Mutational analysis of a nanobody designed against an Arthrobacter tail terminator

The target was a tail terminator protein from Arthrobacter, possibly a single domain of it, and the binder was a nanobody (VHH). All structures and all verdicts on binding given here came from computation, not from experiment. Residues are numbered sequentially along each chain, without an antibody numbering scheme.

Target sequence: MTVVYGSTGFRIRLLTAIGQYLGTAQVGRWMTSGTYLSTDTAITIDVLPATPDKGIAMTLYPVSDSLGTDTVIGLQLRIRGKANDRISDKDIVDRAFDALHGVNGITLDGIPIVLIEHKSGAALGPDGNNRLEHTANYYITLTRTGPNRDD

Starting design: EVQLQASGGGLVQAGGSLRLSCAASGRTDNLGYMAWFRQAPGKEREFVTAIFWPVGITSYTDSVKGRFTISRDNAKNTVYLEMNSLKPEDTAVYYCATIGIGGDYDPKDPENYAYWGQGTQVTVSS

The starting design used all three CDR loops to cover a helix bearing target Y21, T24 and A25, along with the surface around it. In CDR1, D29 paired with the target strand at T107, while Y33 lay against target T24 and hydrogen-bonded to its backbone and to target Q26. CDR2 presented F52, P54, V55 and I57 to a largely nonpolar patch running from the helix to target D98, A99, V103 and I106. In CDR3, I101 met target Y21 and L108; G102, G103 and Y105 gathered around target T24; and P107 rested on target Q26.

At each step, a script introduced mutations into the current lead, initially the starting design, and the variant was compared with that lead. All mutations refer to the binder.

Step 1. I101P replaced the CDR3 isoleucine that packed against target Y21 and L108. The variant ranked far worse and was set aside. The model could not place it reliably on the target. Proline has less nonpolar reach and restricts the backbone, which may have disturbed both this contact and the neighboring glycines.

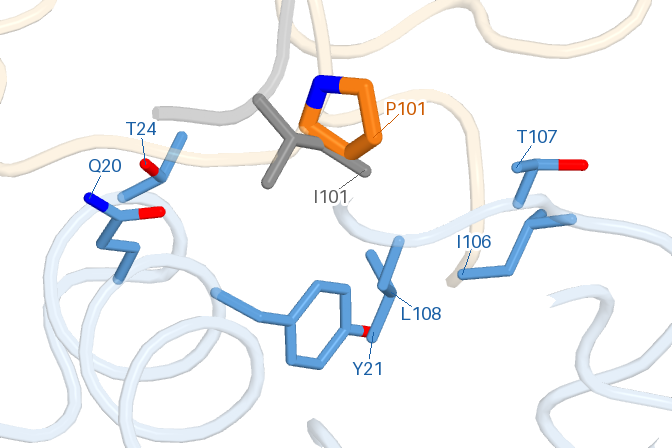
I101P near target Y21, T24 and L108, with the old side chain in gray, the new one in orange and target residues in blue. The close-ups each come from a single predicted structure, whose polar contacts are dashed; the text counts only contacts that most of the models share.

Step 2. D29R/V55F changed the CDR1 aspartate paired with target T107 and the CDR2 valine lying against target A99 and V103. The calculation strongly disfavored the pair, which was dropped. No dependable complex emerged. Phenylalanine may have crowded the valine's site, or arginine may have upset the strand pairing, but the effects could not be separated.

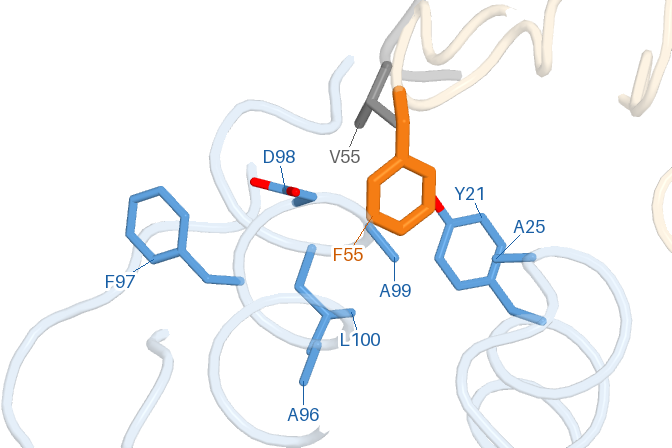
V55F near target Y21, D98 and A99, with the variant superposed on the earlier design's pose.

Step 3. V55D altered only the valine contacting target A99 and V103. By the model, this variant was far less likely to bind, and valine was retained. Its position on the target was uncertain. A carboxylate would probably be costly to bury against nonpolar side chains, particularly with the acidic target D98 nearby.

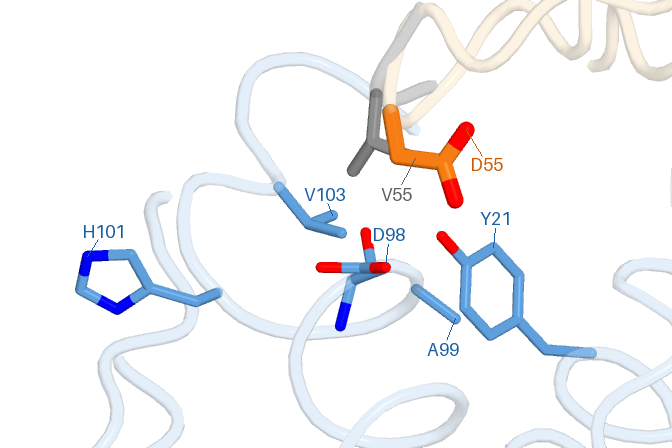
V55D near target D98, A99 and V103, overlaid on the earlier design's pose.

Step 4. F52L exchanged the CDR2 phenylalanine that spanned target Y21, T24 and A25 for leucine. It ranked far worse and was not kept. No binding mode was predicted with confidence. Since leucine is also hydrophobic, the loss suggested that the size or flat face of the ring mattered for covering the helix.

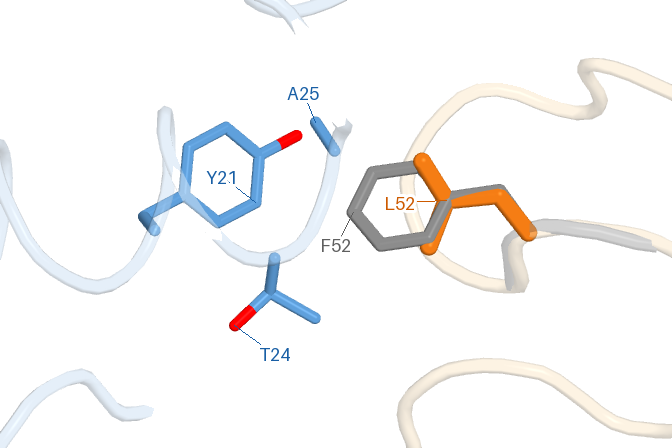
F52L beside target Y21, T24 and A25, superposed on the earlier design's pose.

Step 5. F52L/Y105H combined that leucine with a histidine in place of the CDR3 tyrosine resting on target T24. The combination was heavily disfavored by the calculation, leaving the lead unchanged. The placement was again unreliable. F52L had done the same alone, so this step showed only that histidine did not rescue it.

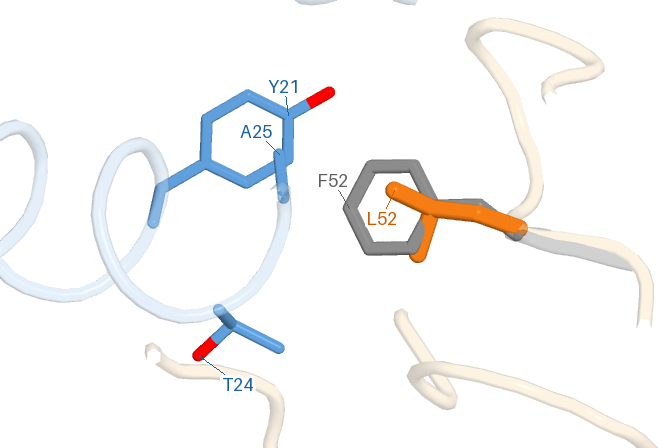
F52L from the double mutant beside target Y21, T24 and A25, overlaid on the earlier design's pose.

Step 6. I57K put lysine in place of the CDR2 isoleucine that leaned on target D98. The model rated the variant much less likely to bind, and it was discarded. There was no trustworthy complex to inspect. Although lysine could in principle pair with aspartate, an exposed salt bridge often yields little, and the packing of the branched isoleucine may have been worth more.

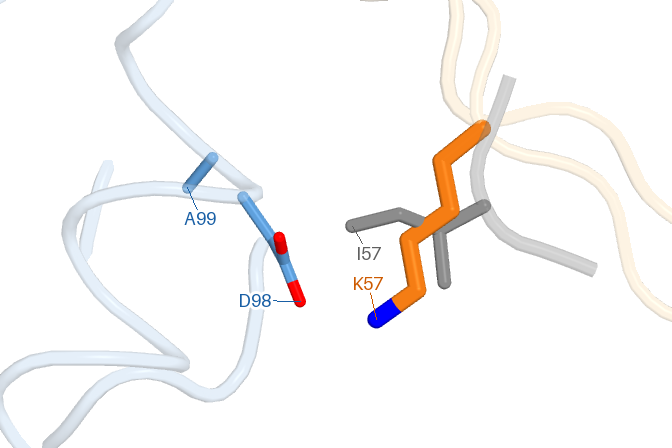
I57K near target D98 and A99.

Step 7. F52I substituted isoleucine for the ring lying over target Y21, T24 and A25. This variant ranked far below the current lead, and phenylalanine stayed. The model did not settle on a pose. With both leucine and isoleucine falling short, aliphatic side chains of this size appeared unable to stand in for the aromatic surface.

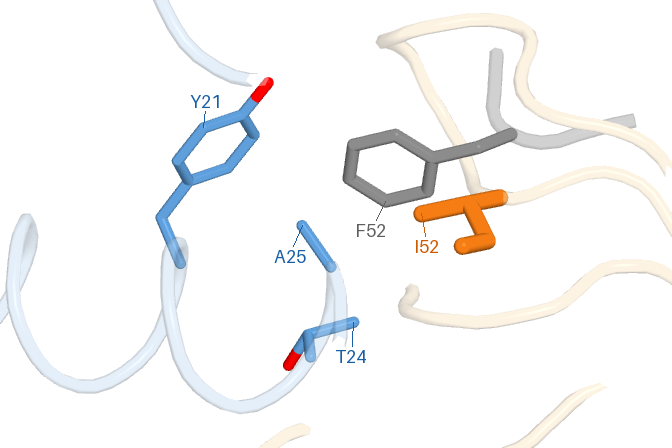
F52I beside target Y21, T24 and A25.

Step 8. P54D/G103D introduced aspartates at the CDR2 proline contacting target Y21 and I106 and at the CDR3 glycine whose backbone hydrogen-bonded to target T24. The calculation disfavored this by a wide margin, and neither mutation was kept. No credible arrangement was found. Charge on the nonpolar patch or a side chain on the closely fitted loop could each have been responsible.

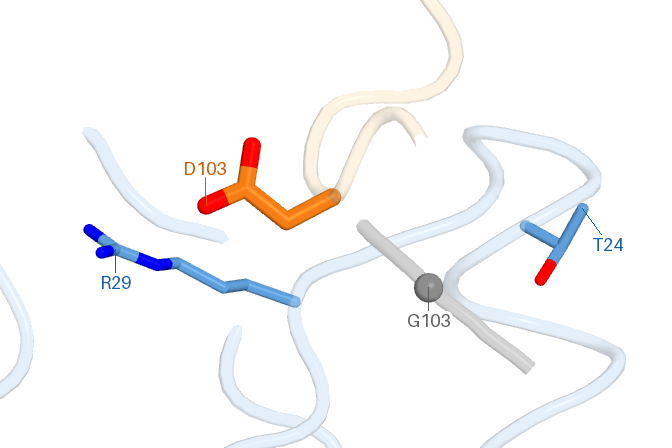
G103D near target T24 and R29, superposed on the earlier design's pose.

Step 9. V55P placed a second proline directly after P54, removing the valine that met target A99 and V103. Binding was far less likely according to the model, so the lead stood. The docking was uncertain. Proline avoids the charge of aspartate but lacks a backbone NH and may reshape the loop. The site seemed to need both nonpolar contact and a backbone that valine allowed.

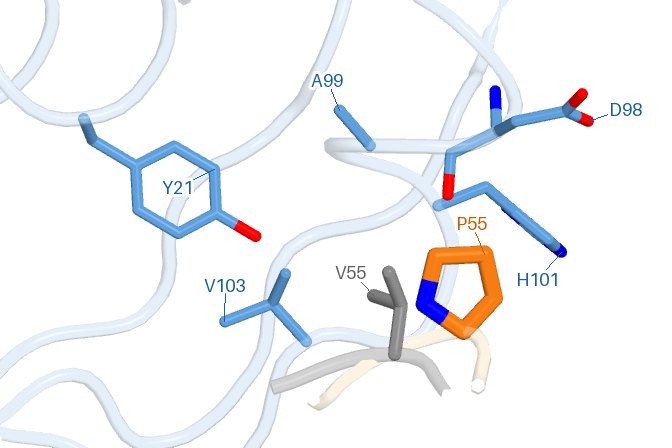
V55P near target D98, A99 and V103, overlaid on the earlier design's pose.

Step 10. F52L/P54F removed the CDR2 ring over target Y21, T24 and A25 and added one at the proline touching target Y21 and I106. The variant ranked much worse and was abandoned. It could not be positioned with confidence. The new ring evidently did not compensate for F52L, although its effect alone remained unknown.

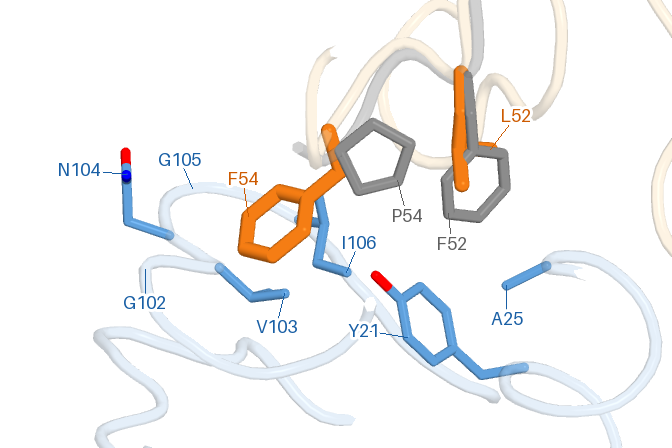
P54F/F52L near target Y21, A25, V103 and I106, superposed on the earlier design's pose.

Step 11. G102I added a branched side chain to a CDR3 glycine whose backbone hydrogen-bonded to target T24. It was strongly disfavored by the calculation, and glycine was retained. No reliable interface was obtained. Glycine permits close approach and unusual backbone angles, and isoleucine probably denied the loop one or both.

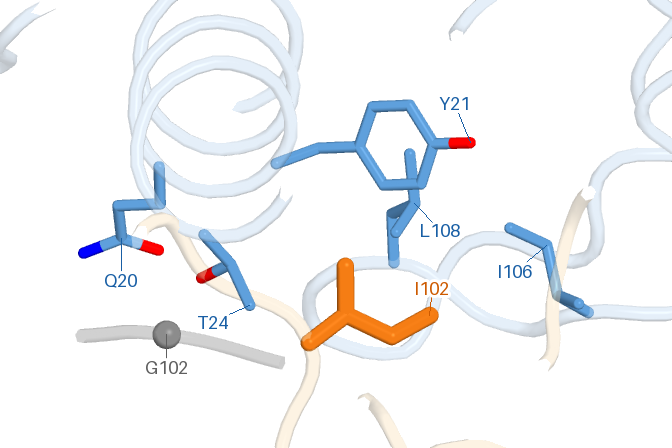
G102I near target Q20, Y21 and T24, overlaid on the earlier design's pose.

Step 12. D104N/P107Y changed two CDR3 residues: an aspartate that only grazed target G23, G28 and R29, and the proline resting on target Q26. The variant ranked better and became the current lead. Binder N104 now packed against target R29 and hydrogen-bonded to the backbone of target W30, while Y107 maintained the contact with target Q26. Binder Y105 gained a backbone hydrogen bond to that glutamine, and Y33 lost its bond to it. Unlike aspartate, asparagine has a side chain that can donate hydrogen bonds, and tyrosine offers more surface than proline. Either could have helped, but neither was tested alone.

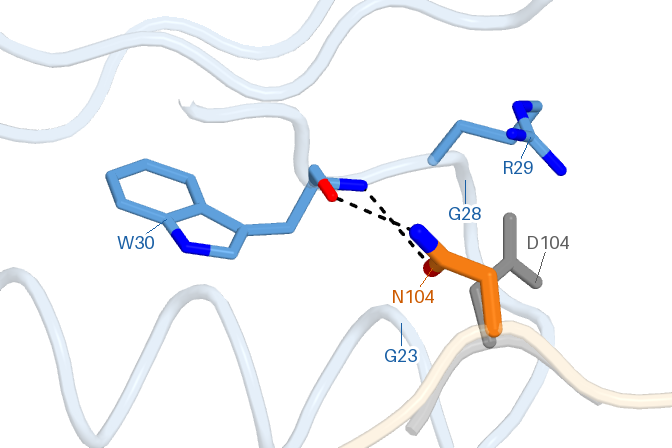
D104N near target G23, G28, R29 and W30.

Step 13. G32A/I57K altered a CDR1 glycine with no persistent target contact and the isoleucine against target D98. By the model, the variant was far less likely to bind than the new lead, and it was dropped. Binder A32 merely brushed target T24, and K57 made no lasting contact. Binder Y105 gained packing on target Q26, but F52 lost target T24, V55 lost target A99, and G103 lost its main-chain pairing with target T24. The interface appeared to have loosened. The lysine again brought no evident salt bridge, though the alanine's share of the loss was unresolved.

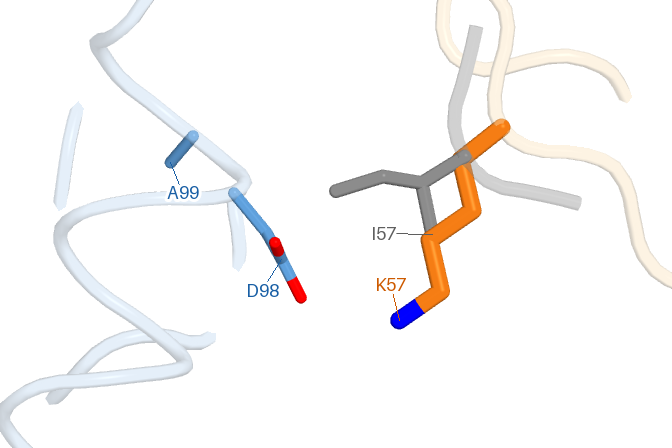
I57K from the double mutant near target D98 and A99.

Step 14. D106K reversed the charge of a CDR3 aspartate that made only glancing contact with target Q26. The variant ranked far worse and was not pursued. No convincing pose resulted. So slight a contact did not explain the loss; the aspartate may instead have supported the shape of its own loop.

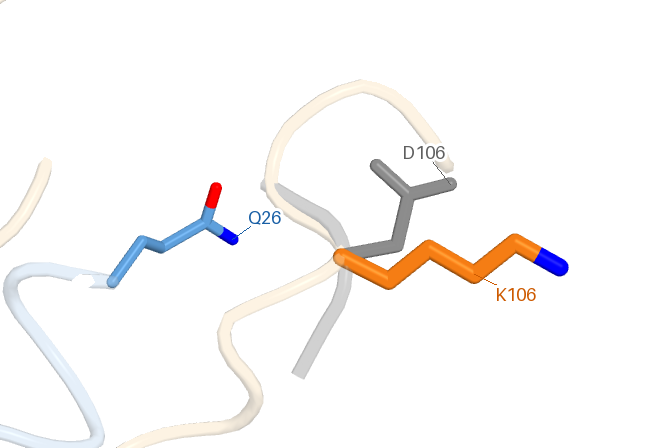
D106K near target Q26, superposed on the earlier design's pose.

Step 15. N112E introduced a negative charge at a CDR3 position with no sustained target contact. The calculation favored it, and the variant became the current lead, carrying D104N/P107Y with it. The glutamate made no sustained contact either, so the interface did not account for the gain. An indirect effect on loop conformation or overall charge was possible.

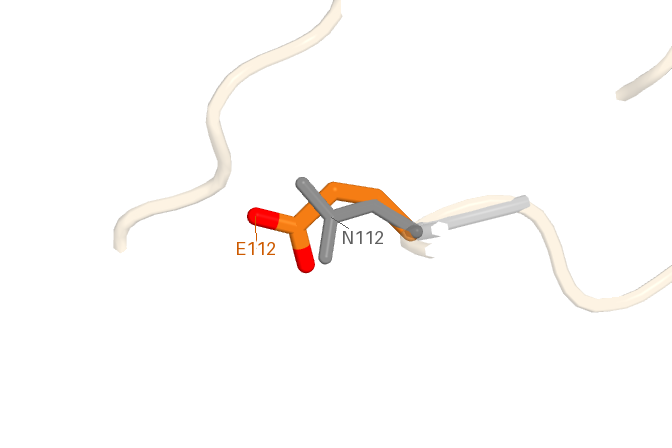
N112E, with no target residue close enough to be drawn.

Step 16. G103Y/N104D replaced the glycine hydrogen-bonded to target T24 and reverted the asparagine that engaged target R29 and W30. The model judged binding much less likely, and the lead was kept. Binder Y103 packed against target Q20 and W30, and D104 formed a salt bridge with target R29. However, the backbone bonds from position 103 to target T24 disappeared, as did the bond from position 104 to target W30. The new contacts apparently could not repay these losses, although the cost could not be assigned to one mutation.

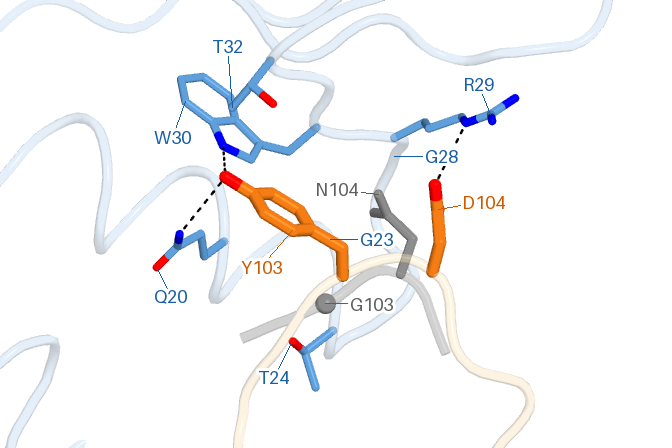
G103Y/N104D near target Q20, T24, R29 and W30.

Step 17. N30S/I101L changed a CDR1 asparagine that scarcely reached target T107 and the CDR3 isoleucine against target Y21 and L108. The variant ranked worse and was not adopted. Binder S30 remained marginal, while L101 kept target Y21 but contacted target T24 in place of L108. The different branching of leucine may have drawn it away from the strand, though this step alone could not separate the mutations.

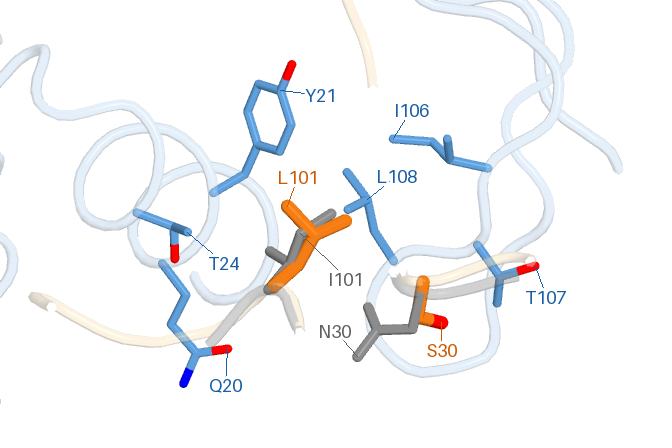
I101L/N30S near target Y21, T24, T107 and L108.

Step 18. N30S was tested alone, again replacing the asparagine at the fringe of target T107. The variant ranked about the same, and the current lead was retained. Serine touched target T107 just as lightly, consistent with a peripheral position that accepts either small polar residue. This pointed to I101L as the probable source of the loss in step 17.

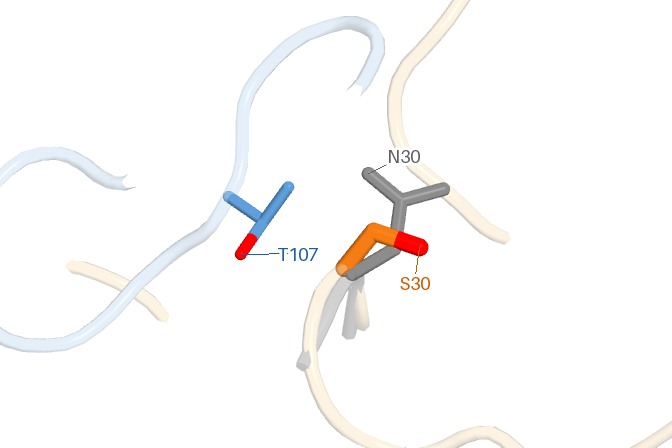
N30S near target T107.

The best design overall was the lead from step 15, carrying D104N/P107Y/N112E. It ranked far better than the starting design, and its interface was predicted with confidence.

Final design: EVQLQASGGGLVQAGGSLRLSCAASGRTDNLGYMAWFRQAPGKEREFVTAIFWPVGITSYTDSVKGRFTISRDNAKNTVYLEMNSLKPEDTAVYYCATIGIGGNYDYKDPEEYAYWGQGTQVTVSS

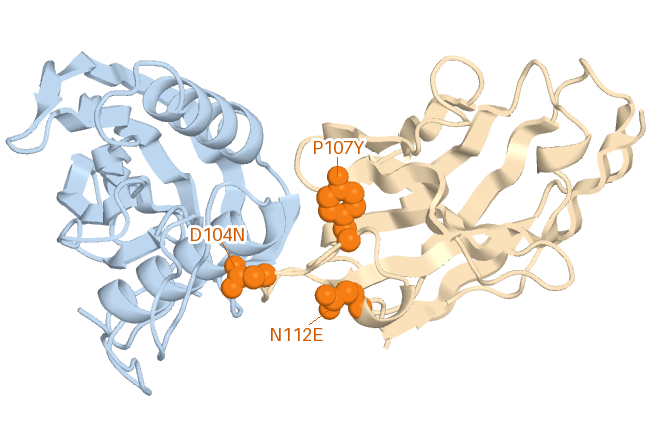
The whole final complex, with the target in pale blue, the binder in pale orange and the side chains that differ from the start as orange spheres.

Taken together, the predictions favored a binder that covered target Y21 and its surroundings with well-fitted nonpolar side chains: aromatic F52 over the helix, compact V55 against target A99 and V103, I57 against target D98, and I101 reaching to target L108. They also favored close backbone contact with target T24 through binder G102 and G103. Binder D29, Y33, P54 and Y105 completed the modelled interface, but none was varied alone, so their requirements were less certain.

Gains came from the periphery of CDR3. The calculation favored an amide at binder position 104, facing target R29 and W30, together with tyrosine at 107, facing target Q26. It also preferred glutamate at 112 and aspartate at 106, for reasons the contacts did not reveal, while position 30 accepted serine or asparagine. The predictions argued against replacing the ring at binder 52 with an aliphatic group, placing charge at 55 or lysine at 57 or 106, introducing proline at 55 or 101, and adding bulk to the glycines beside target T24. Even the exchange of isoleucine for leucine at 101 appeared costly, suggesting that this surface selects for shape as well as hydrophobicity.